Interviewer: The target is a nuclear transport factor 2 family protein, with the sequence: MDRASQAVRPAADLVRSYYQRVDAGDVDGVLDLFDPEAVYRRPGYEPMRGRDALNAFYRSERVIEHGTHTVVTVTEQLPRVAVSGEFTGTLRSGKQVSLEFADFFTVGTDGRFSHRETYFYSPLV

The starting minibinder is: QSLEDAFRFSDAESRRKALSLLREVFGDAEVDLEAALRTARIIAGAFLPERSEEVLSDLEEIVRNRR

Predicted complex (target, then binder):
């Protein structure tokens, strides 16, 4: 058994690890899952490119103080992994939020995410 | 409303990317229909109201026409 060839975890496990790390506030662990040139697109931001932009986002720019992602579906169609789920959390303002989300991750050949794209369904309005 | 702006897309390019992603992942008939429908509903709700009916119609067509 070649341990190097088995260092690439199933893509669904990588995605679940992402939510565990981000919910734990483990920013360095989150960044380790992304390729150094990865791109994250989400509403309200210009595309965030590269590790410095992602570090700034996860460490400082997120409006979320803390929260929990609950994964409902994970669908692998490599190189894509699609997630749907629910998020509950507290904003830095102290406001409680509950929303549904969909994420599309792209897994590069090195086993790290090259892209993440997020869609939110928020009943707050 | 500024809160809606933080959570919703309003541009045509984001719509095209969302449709392309949905088709790429869920266009295969072997993929879980429940996951496809849930994801499509969330994506449709991720756009401003004046776009959401068009987006939902496009997404429903993708799901309905899975191979």
């Amino acid at each position: 058994m070649d341990r190097a060839s088995q260092a690439v975890r199933p893509a669904a496990d990588l995605v679940r690890s992402y939510y565990q790390r981000v919910d734990a506030g483990d920013v360095d662990g989150v960044l380790d899952l992304f390729d150094p040139e990865a791109v994250y697109r989400r509403p309200g931001y210009e595309p965030m490119r590269g590790r410095d932009a992602l570090n700034a986002f996860y460490r400082s720019e997120r409006v979320i103080e803390h929260g929990t992602h609950t994964v409902v579906t994970v669908t692998e169609q490599l190189p894509r992994v699609a997630v749907s789920g629910e998020f509950t959390g507290t904003l830095r303002s102290g406001k409680q939020v509950s929303l549904e989300f969909a994420d599309f991750f792209t897994v590069g050949t090195d086993g790290r995410f090259s892209h993440r794209e997020t869609y939110f369904y928020s009943p707050l309005v | 409303q500024s809160l809606e702006d933080a959570f919703r897309f309003s541009d045509a390019e984001s719509r095209r990317k969302a449709l392309s992603l949905l088709r790429e992942v869920f266009g295969d008939a072997e993929v879980d229909l429940e996951a496809a429908l849930r994801t499509a509903r969330i994506i449709a709700g991720a756009f401003l109201p004046e776009r959401s009916e068009e987006v939902l119609s496009d997404l429903e067509e993708i799901v309905r026409n899975r191979r």

Designer: All structures and outcomes here are computed, and none comes from measurement.

Interviewer: What happens in the first trial, with F9W and L21Y in the binder?

Designer: The pair is predicted to be neutral and is not kept. In the N-terminal loop, W9 retains phenylalanine's packing against target R42, P43 and Y119, reaches R41, and hydrogen-bonds to the T118 backbone. On helix 1, Y21 meets target R80, F104 and E117 as leucine does. Binder T39 loses target F104.

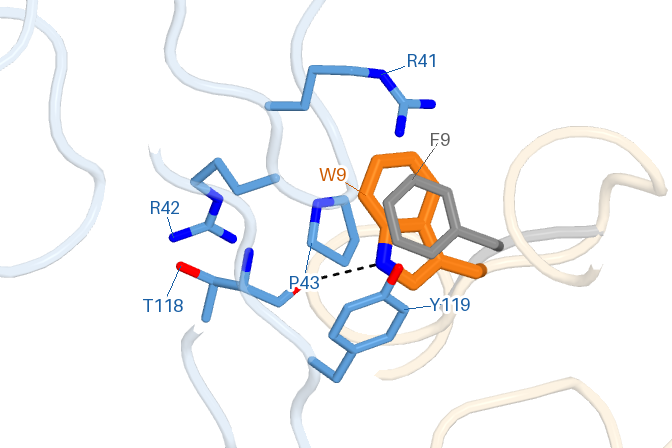
F9W beside target R41, R42, P43, T118 and Y119, with the old side chain gray, the new one orange and target residues blue. Dashes in these pictures mark polar contacts in a single prediction; the text follows the consensus of the predictions, so the two can differ.

Interviewer: What about F7I with L21M?

Designer: They are level with the start by the score, so the start stays. Loop residue F7 lies against target L99 and F120, whereas isoleucine only grazes P43. M21 holds target R80 and F104 but gives up E117. The lost contacts appear dispensable.

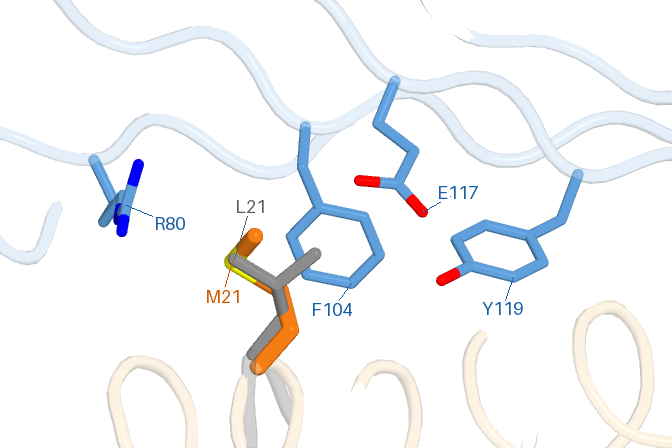
L21M beside target R80, F104, E117 and Y119.

Interviewer: How does K17R fare?

Designer: It is predicted to be beneficial and becomes the best design so far. The lysine on helix 1 sits near target R41, another positive charge. Arginine shares that drawback, but packs against target R41 and E117 and forms a salt bridge with E117. These gains probably outweigh the loss of binder S14's hydrogen bond to target R41.

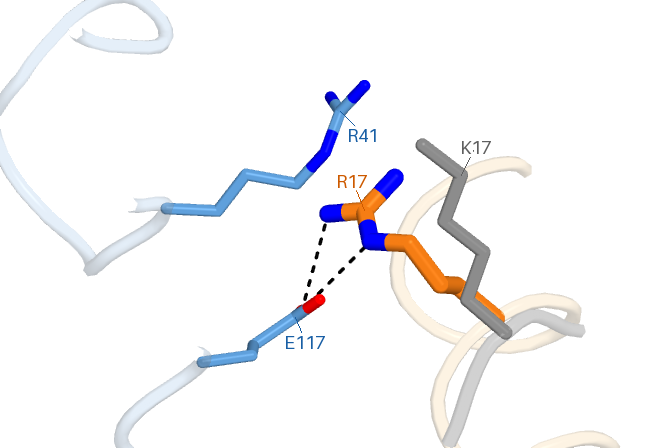
K17R beside target R41 and E117.

Interviewer: On that background, what do F9V and I43V do?

Designer: Their predicted effect is neutral, and neither carries forward. V9 keeps target P43 but no longer reaches R42 or Y119. On helix 2, V43 meets target F104 and Y119 just as isoleucine does, suggesting that a slightly smaller hydrophobic side chain suffices.

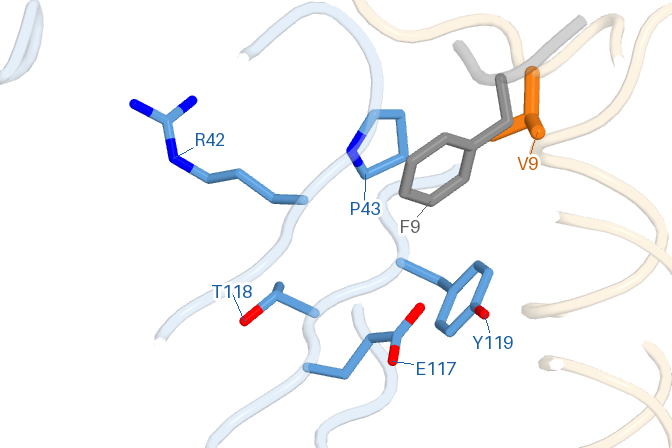
F9V beside target R42, P43 and Y119.

Interviewer: And F26V with A46V?

Designer: This variant is far inferior by the score and is dropped. F26 on helix 1 rests on target T75 and A82, while valine makes no lasting contact. Neighboring binder V25 also loses target Q77 and F104. On helix 2, V46 touches target Y119 and Y121. Lost packing across the target's sheet is a plausible cause, though neither substitution is tested alone.

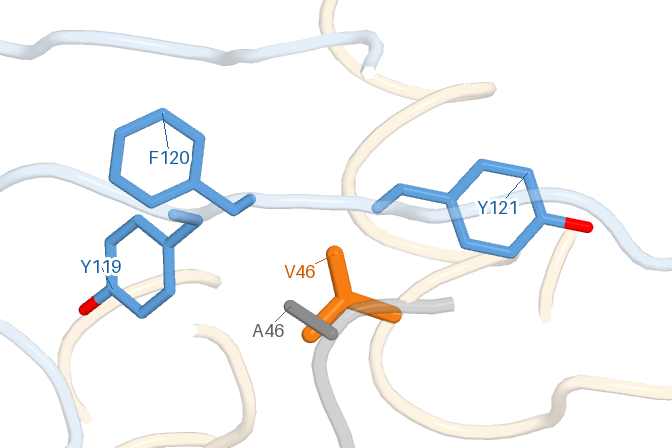
A46V beside target Y119, F120 and Y121.

Interviewer: What comes of F7V and F9Y?

Designer: Together they are superior by the score, and both join the best design so far. V7 still touches target F120, and Y9 keeps the ring's contacts with target R42, P43 and Y119. Unchanged partners leave the gain unexplained, and the credit belongs to the pair.

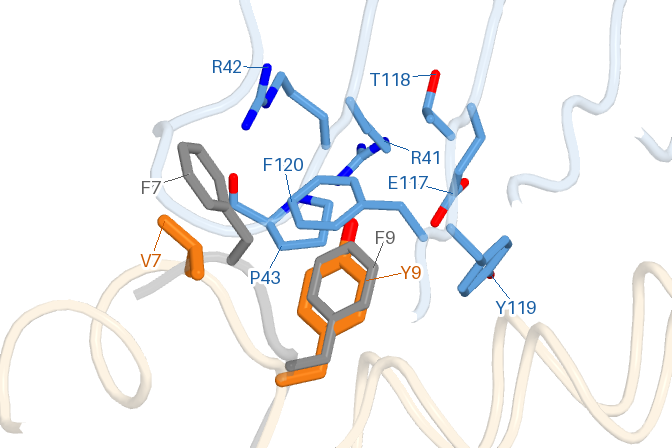
F7V and F9Y beside target R42, P43, Y119 and F120.

Interviewer: How about E4R with R38Y?

Designer: The combination is predicted to be neutral and is set aside. Loop position 4 has no stable target contact with either charge. On helix 2, Y38 keeps arginine's packing against target V72 and S84, but loses hydrogen bonds to S84 and the G85 backbone. A hydrogen bond replaces the salt bridge to target E100, perhaps compensating in part.

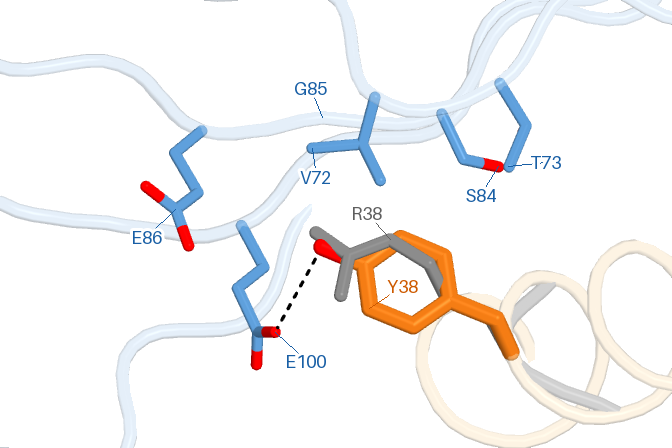
R38Y beside target V72, S84, G85 and E100.

Interviewer: What do L22F and F26Y give?

Designer: They are predicted to be beneficial, making a new best design so far. On helix 1, residue 22 only brushes target F104 before and after. Y26 covers target T75, A82 and F104, as F26 does in the preceding best. An aromatic ring seems to suit this patch, but the contacts do not reveal why the pair helps.

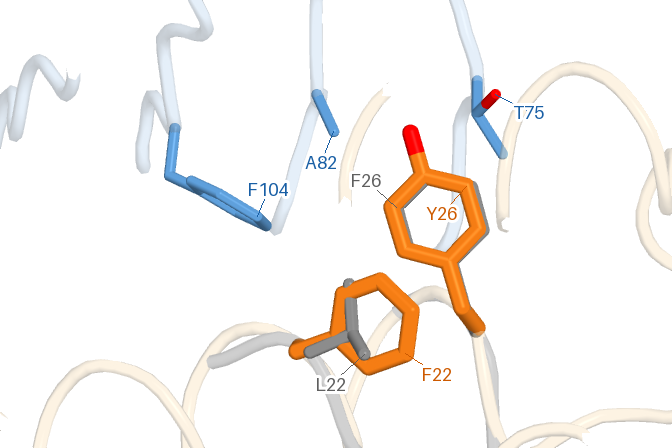
L22F and F26Y beside target T75, A82 and F104.

Interviewer: What do R17F and A18M give?

Designer: They are predicted to be deleterious and are discarded. F17 lies against target H115 and E117, but loses arginine's packing with target R41 and cannot form the E117 salt bridge. M18, like alanine, touches target Y119. Losing the charge pair is a likely cause, consistent with K17R, although methionine's bulk may contribute.

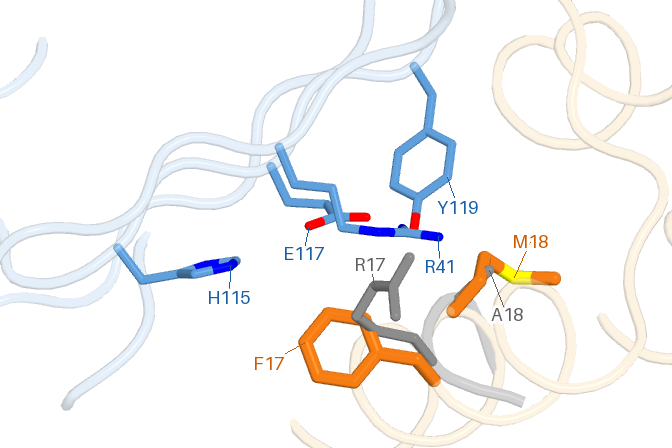
R17F and A18M beside target R41, H115, E117 and Y119.

Interviewer: Where does R38M with A46I land?

Designer: It is level by the score, so the best design so far stands. M38 packs against target V72, S84 and G85 without arginine's hydrogen bonds or its salt bridge to E100. I46 keeps target F120 and trades Y119 for P43. Packing may matter more than charge at binder position 38.

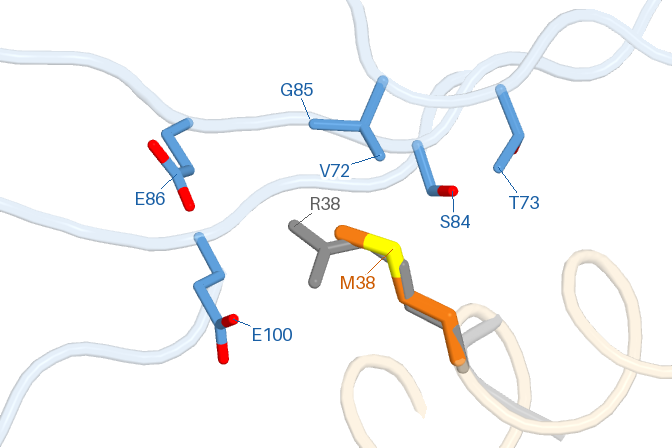
R38M beside target V72, S84, G85 and E100.

Interviewer: And A46S alone?

Designer: This substitution is predicted to be neutral and is not adopted. Serine preserves alanine's contacts with target Y119 and F120 and adds hydrogen bonds to the F120 backbone. Polar groups must shed water to make such bonds, which may cancel the benefit.

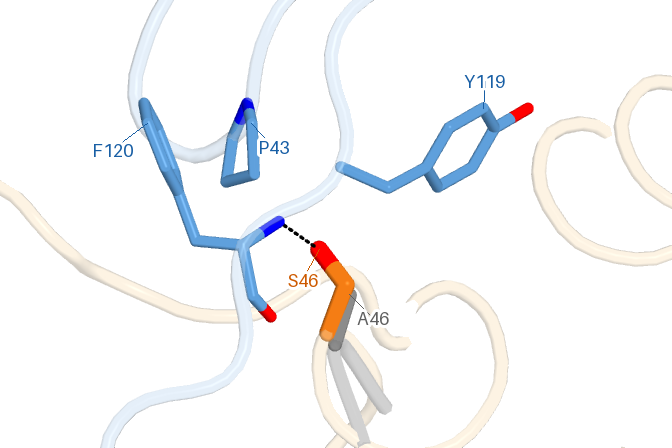
A46S beside target P43, Y119 and F120.

Interviewer: What does V7E do?

Designer: By the score it changes little, and valine stays. In the best design so far, V7 rests against target P43. Glutamate exchanges that for a salt bridge with target R42, apparently an even trade.

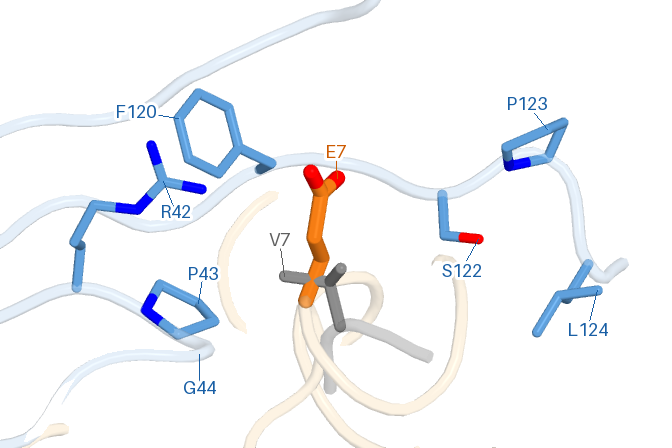
V7E beside target R42, P43 and F120.

Interviewer: How do I43R and A46I fare?

Designer: They are predicted to be strongly deleterious and are rejected. Beforehand, I43 packs against target F104 and Y119, and A46 against target Y119 and F120. Afterward the binder cannot be placed reliably, so the new contacts are unknown. Since A46I is tolerated alongside R38M, suspicion falls on putting arginine's charge into an aromatic patch, though I43R is not isolated.

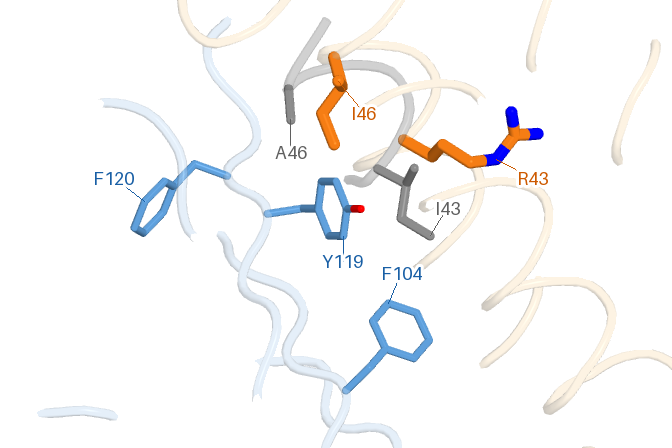
I43R and A46I with target F104, Y119 and F120.

Interviewer: What about V7F with S20E?

Designer: The predicted effect is neutral, and neither is retained. Restoring phenylalanine moves position 7's contact from target P43 to F120. Position 20 on helix 1 has no persistent target partner as serine or glutamate, which may explain why the added charge is tolerated.

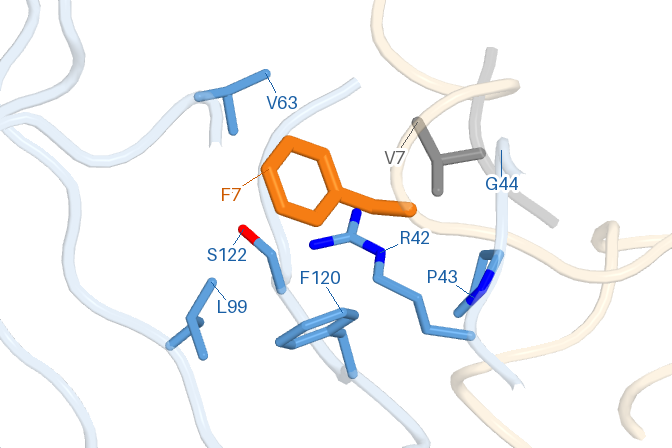
V7F beside target R42, P43, L99 and F120.

Interviewer: And V31I with A35K?

Designer: This trial roughly ties by the score, leaving the best design so far unchanged. In the loop between the helices, I31 keeps valine's contacts with target T75 and Q77. On helix 2, K35 touches target T73 as alanine does and adds a hydrogen bond to the V74 backbone, while binder R38 loses its bond to target G85.

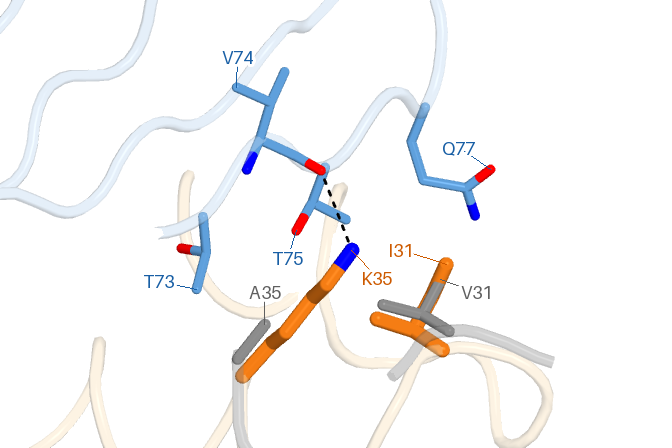
V31I and A35K beside target T73, V74, T75 and Q77.

Interviewer: What happens when V7F and A46S are combined?

Designer: They are predicted to be neutral and are not carried forward. F7 again meets target F120 in place of P43. S46 keeps target Y119 and hydrogen-bonds to the F120 backbone, but lacks alanine's packing against that residue.

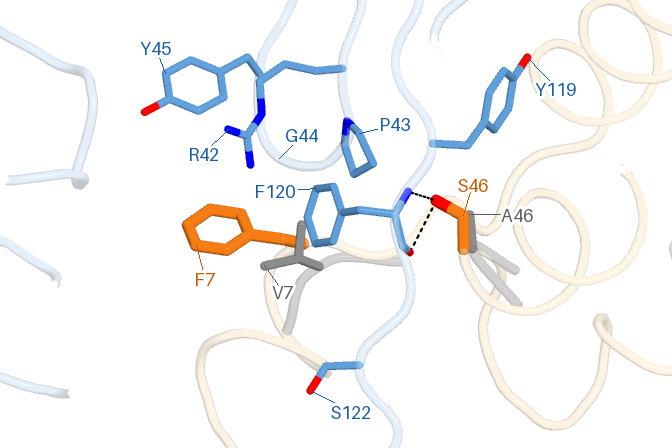
V7F and A46S beside target P43, Y119 and F120.

Interviewer: What comes of R8V and F22W?

Designer: The pair is far inferior by the score and is dropped. Loop residue R8 lies against target Y121, whereas valine merely skims P43. W22, like phenylalanine, hardly reaches target F104, and binder D28 and V31 both lose target Q77. The missing Y121 contact could be responsible, or tryptophan's bulk could disturb the binder's own packing.

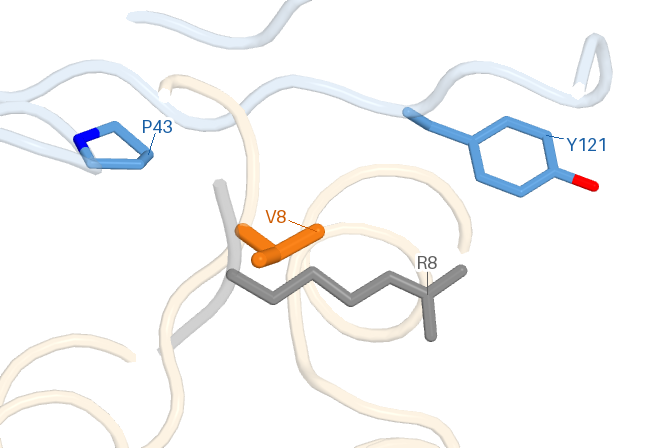
R8V beside target P43 and Y121.

Interviewer: And V7F alone?

Designer: It is predicted to be neutral, so V7 remains. The ring contacts target R42 and F120 instead of P43. Because undoing F7V makes little difference here, F9Y may account for their earlier joint gain, although the background has since changed.

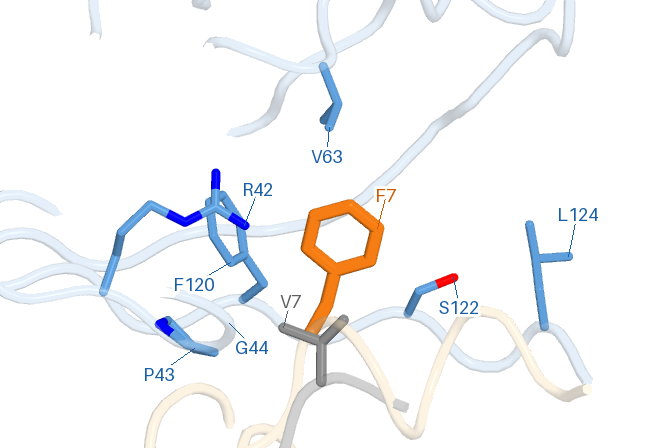
V7F beside target R42, P43 and F120.

Interviewer: Which design is best overall?

Designer: The one carrying F7V, F9Y, K17R, L22F and F26Y. It is far superior to the start by the score, and its interface is predicted with confidence. Its sequence is: QSLEDAVRYSDAESRRRALSLFREVYGDAEVDLEAALRTARIIAGAFLPERSEEVLSDLEEIVRNRR

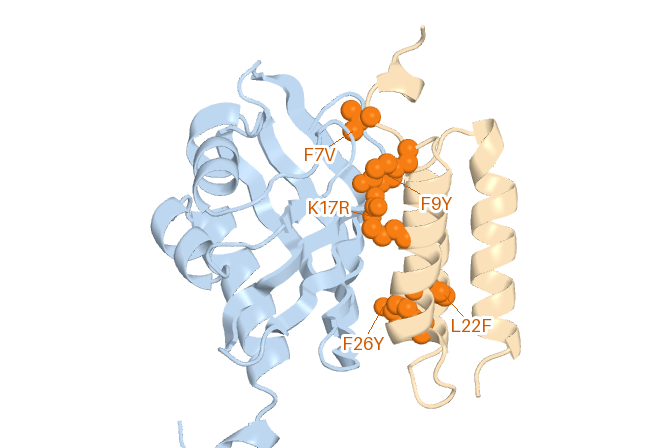
The whole final complex, with the target pale blue, the binder pale orange and side chains that differ from the start as orange spheres.

Interviewer: What does this target want from a binder?

Designer: The predictions favor hydrophobic coverage of its sheet. Binder L21, V25, Y26 and I43 gather around target F104, while binder I42 covers target E100 through A102. Tyrosines at binder positions 9 and 26 are favored, each as part of a pair, with V7 and F22 respectively. Y9 lies against target R42, P43 and Y119, and Y26 also covers target T75 and A82.

Among charged residues, arginine at position 17, facing target E117, has the clearest support. Binder E24 pairs with target R80, and binder R38 and R41 with target E100, although position 38 also accepts large uncharged side chains. Binder positions 7 and 46 tolerate several residues, and extra hydrogen bonds do not by themselves improve predicted binding.

The predictions disfavor variants that shrink binder position 26, put a charge at 43, replace R17 with phenylalanine, or remove R8 while enlarging 22 to tryptophan. Each of these warnings comes from paired substitutions, so the blame on any single residue remains an inference.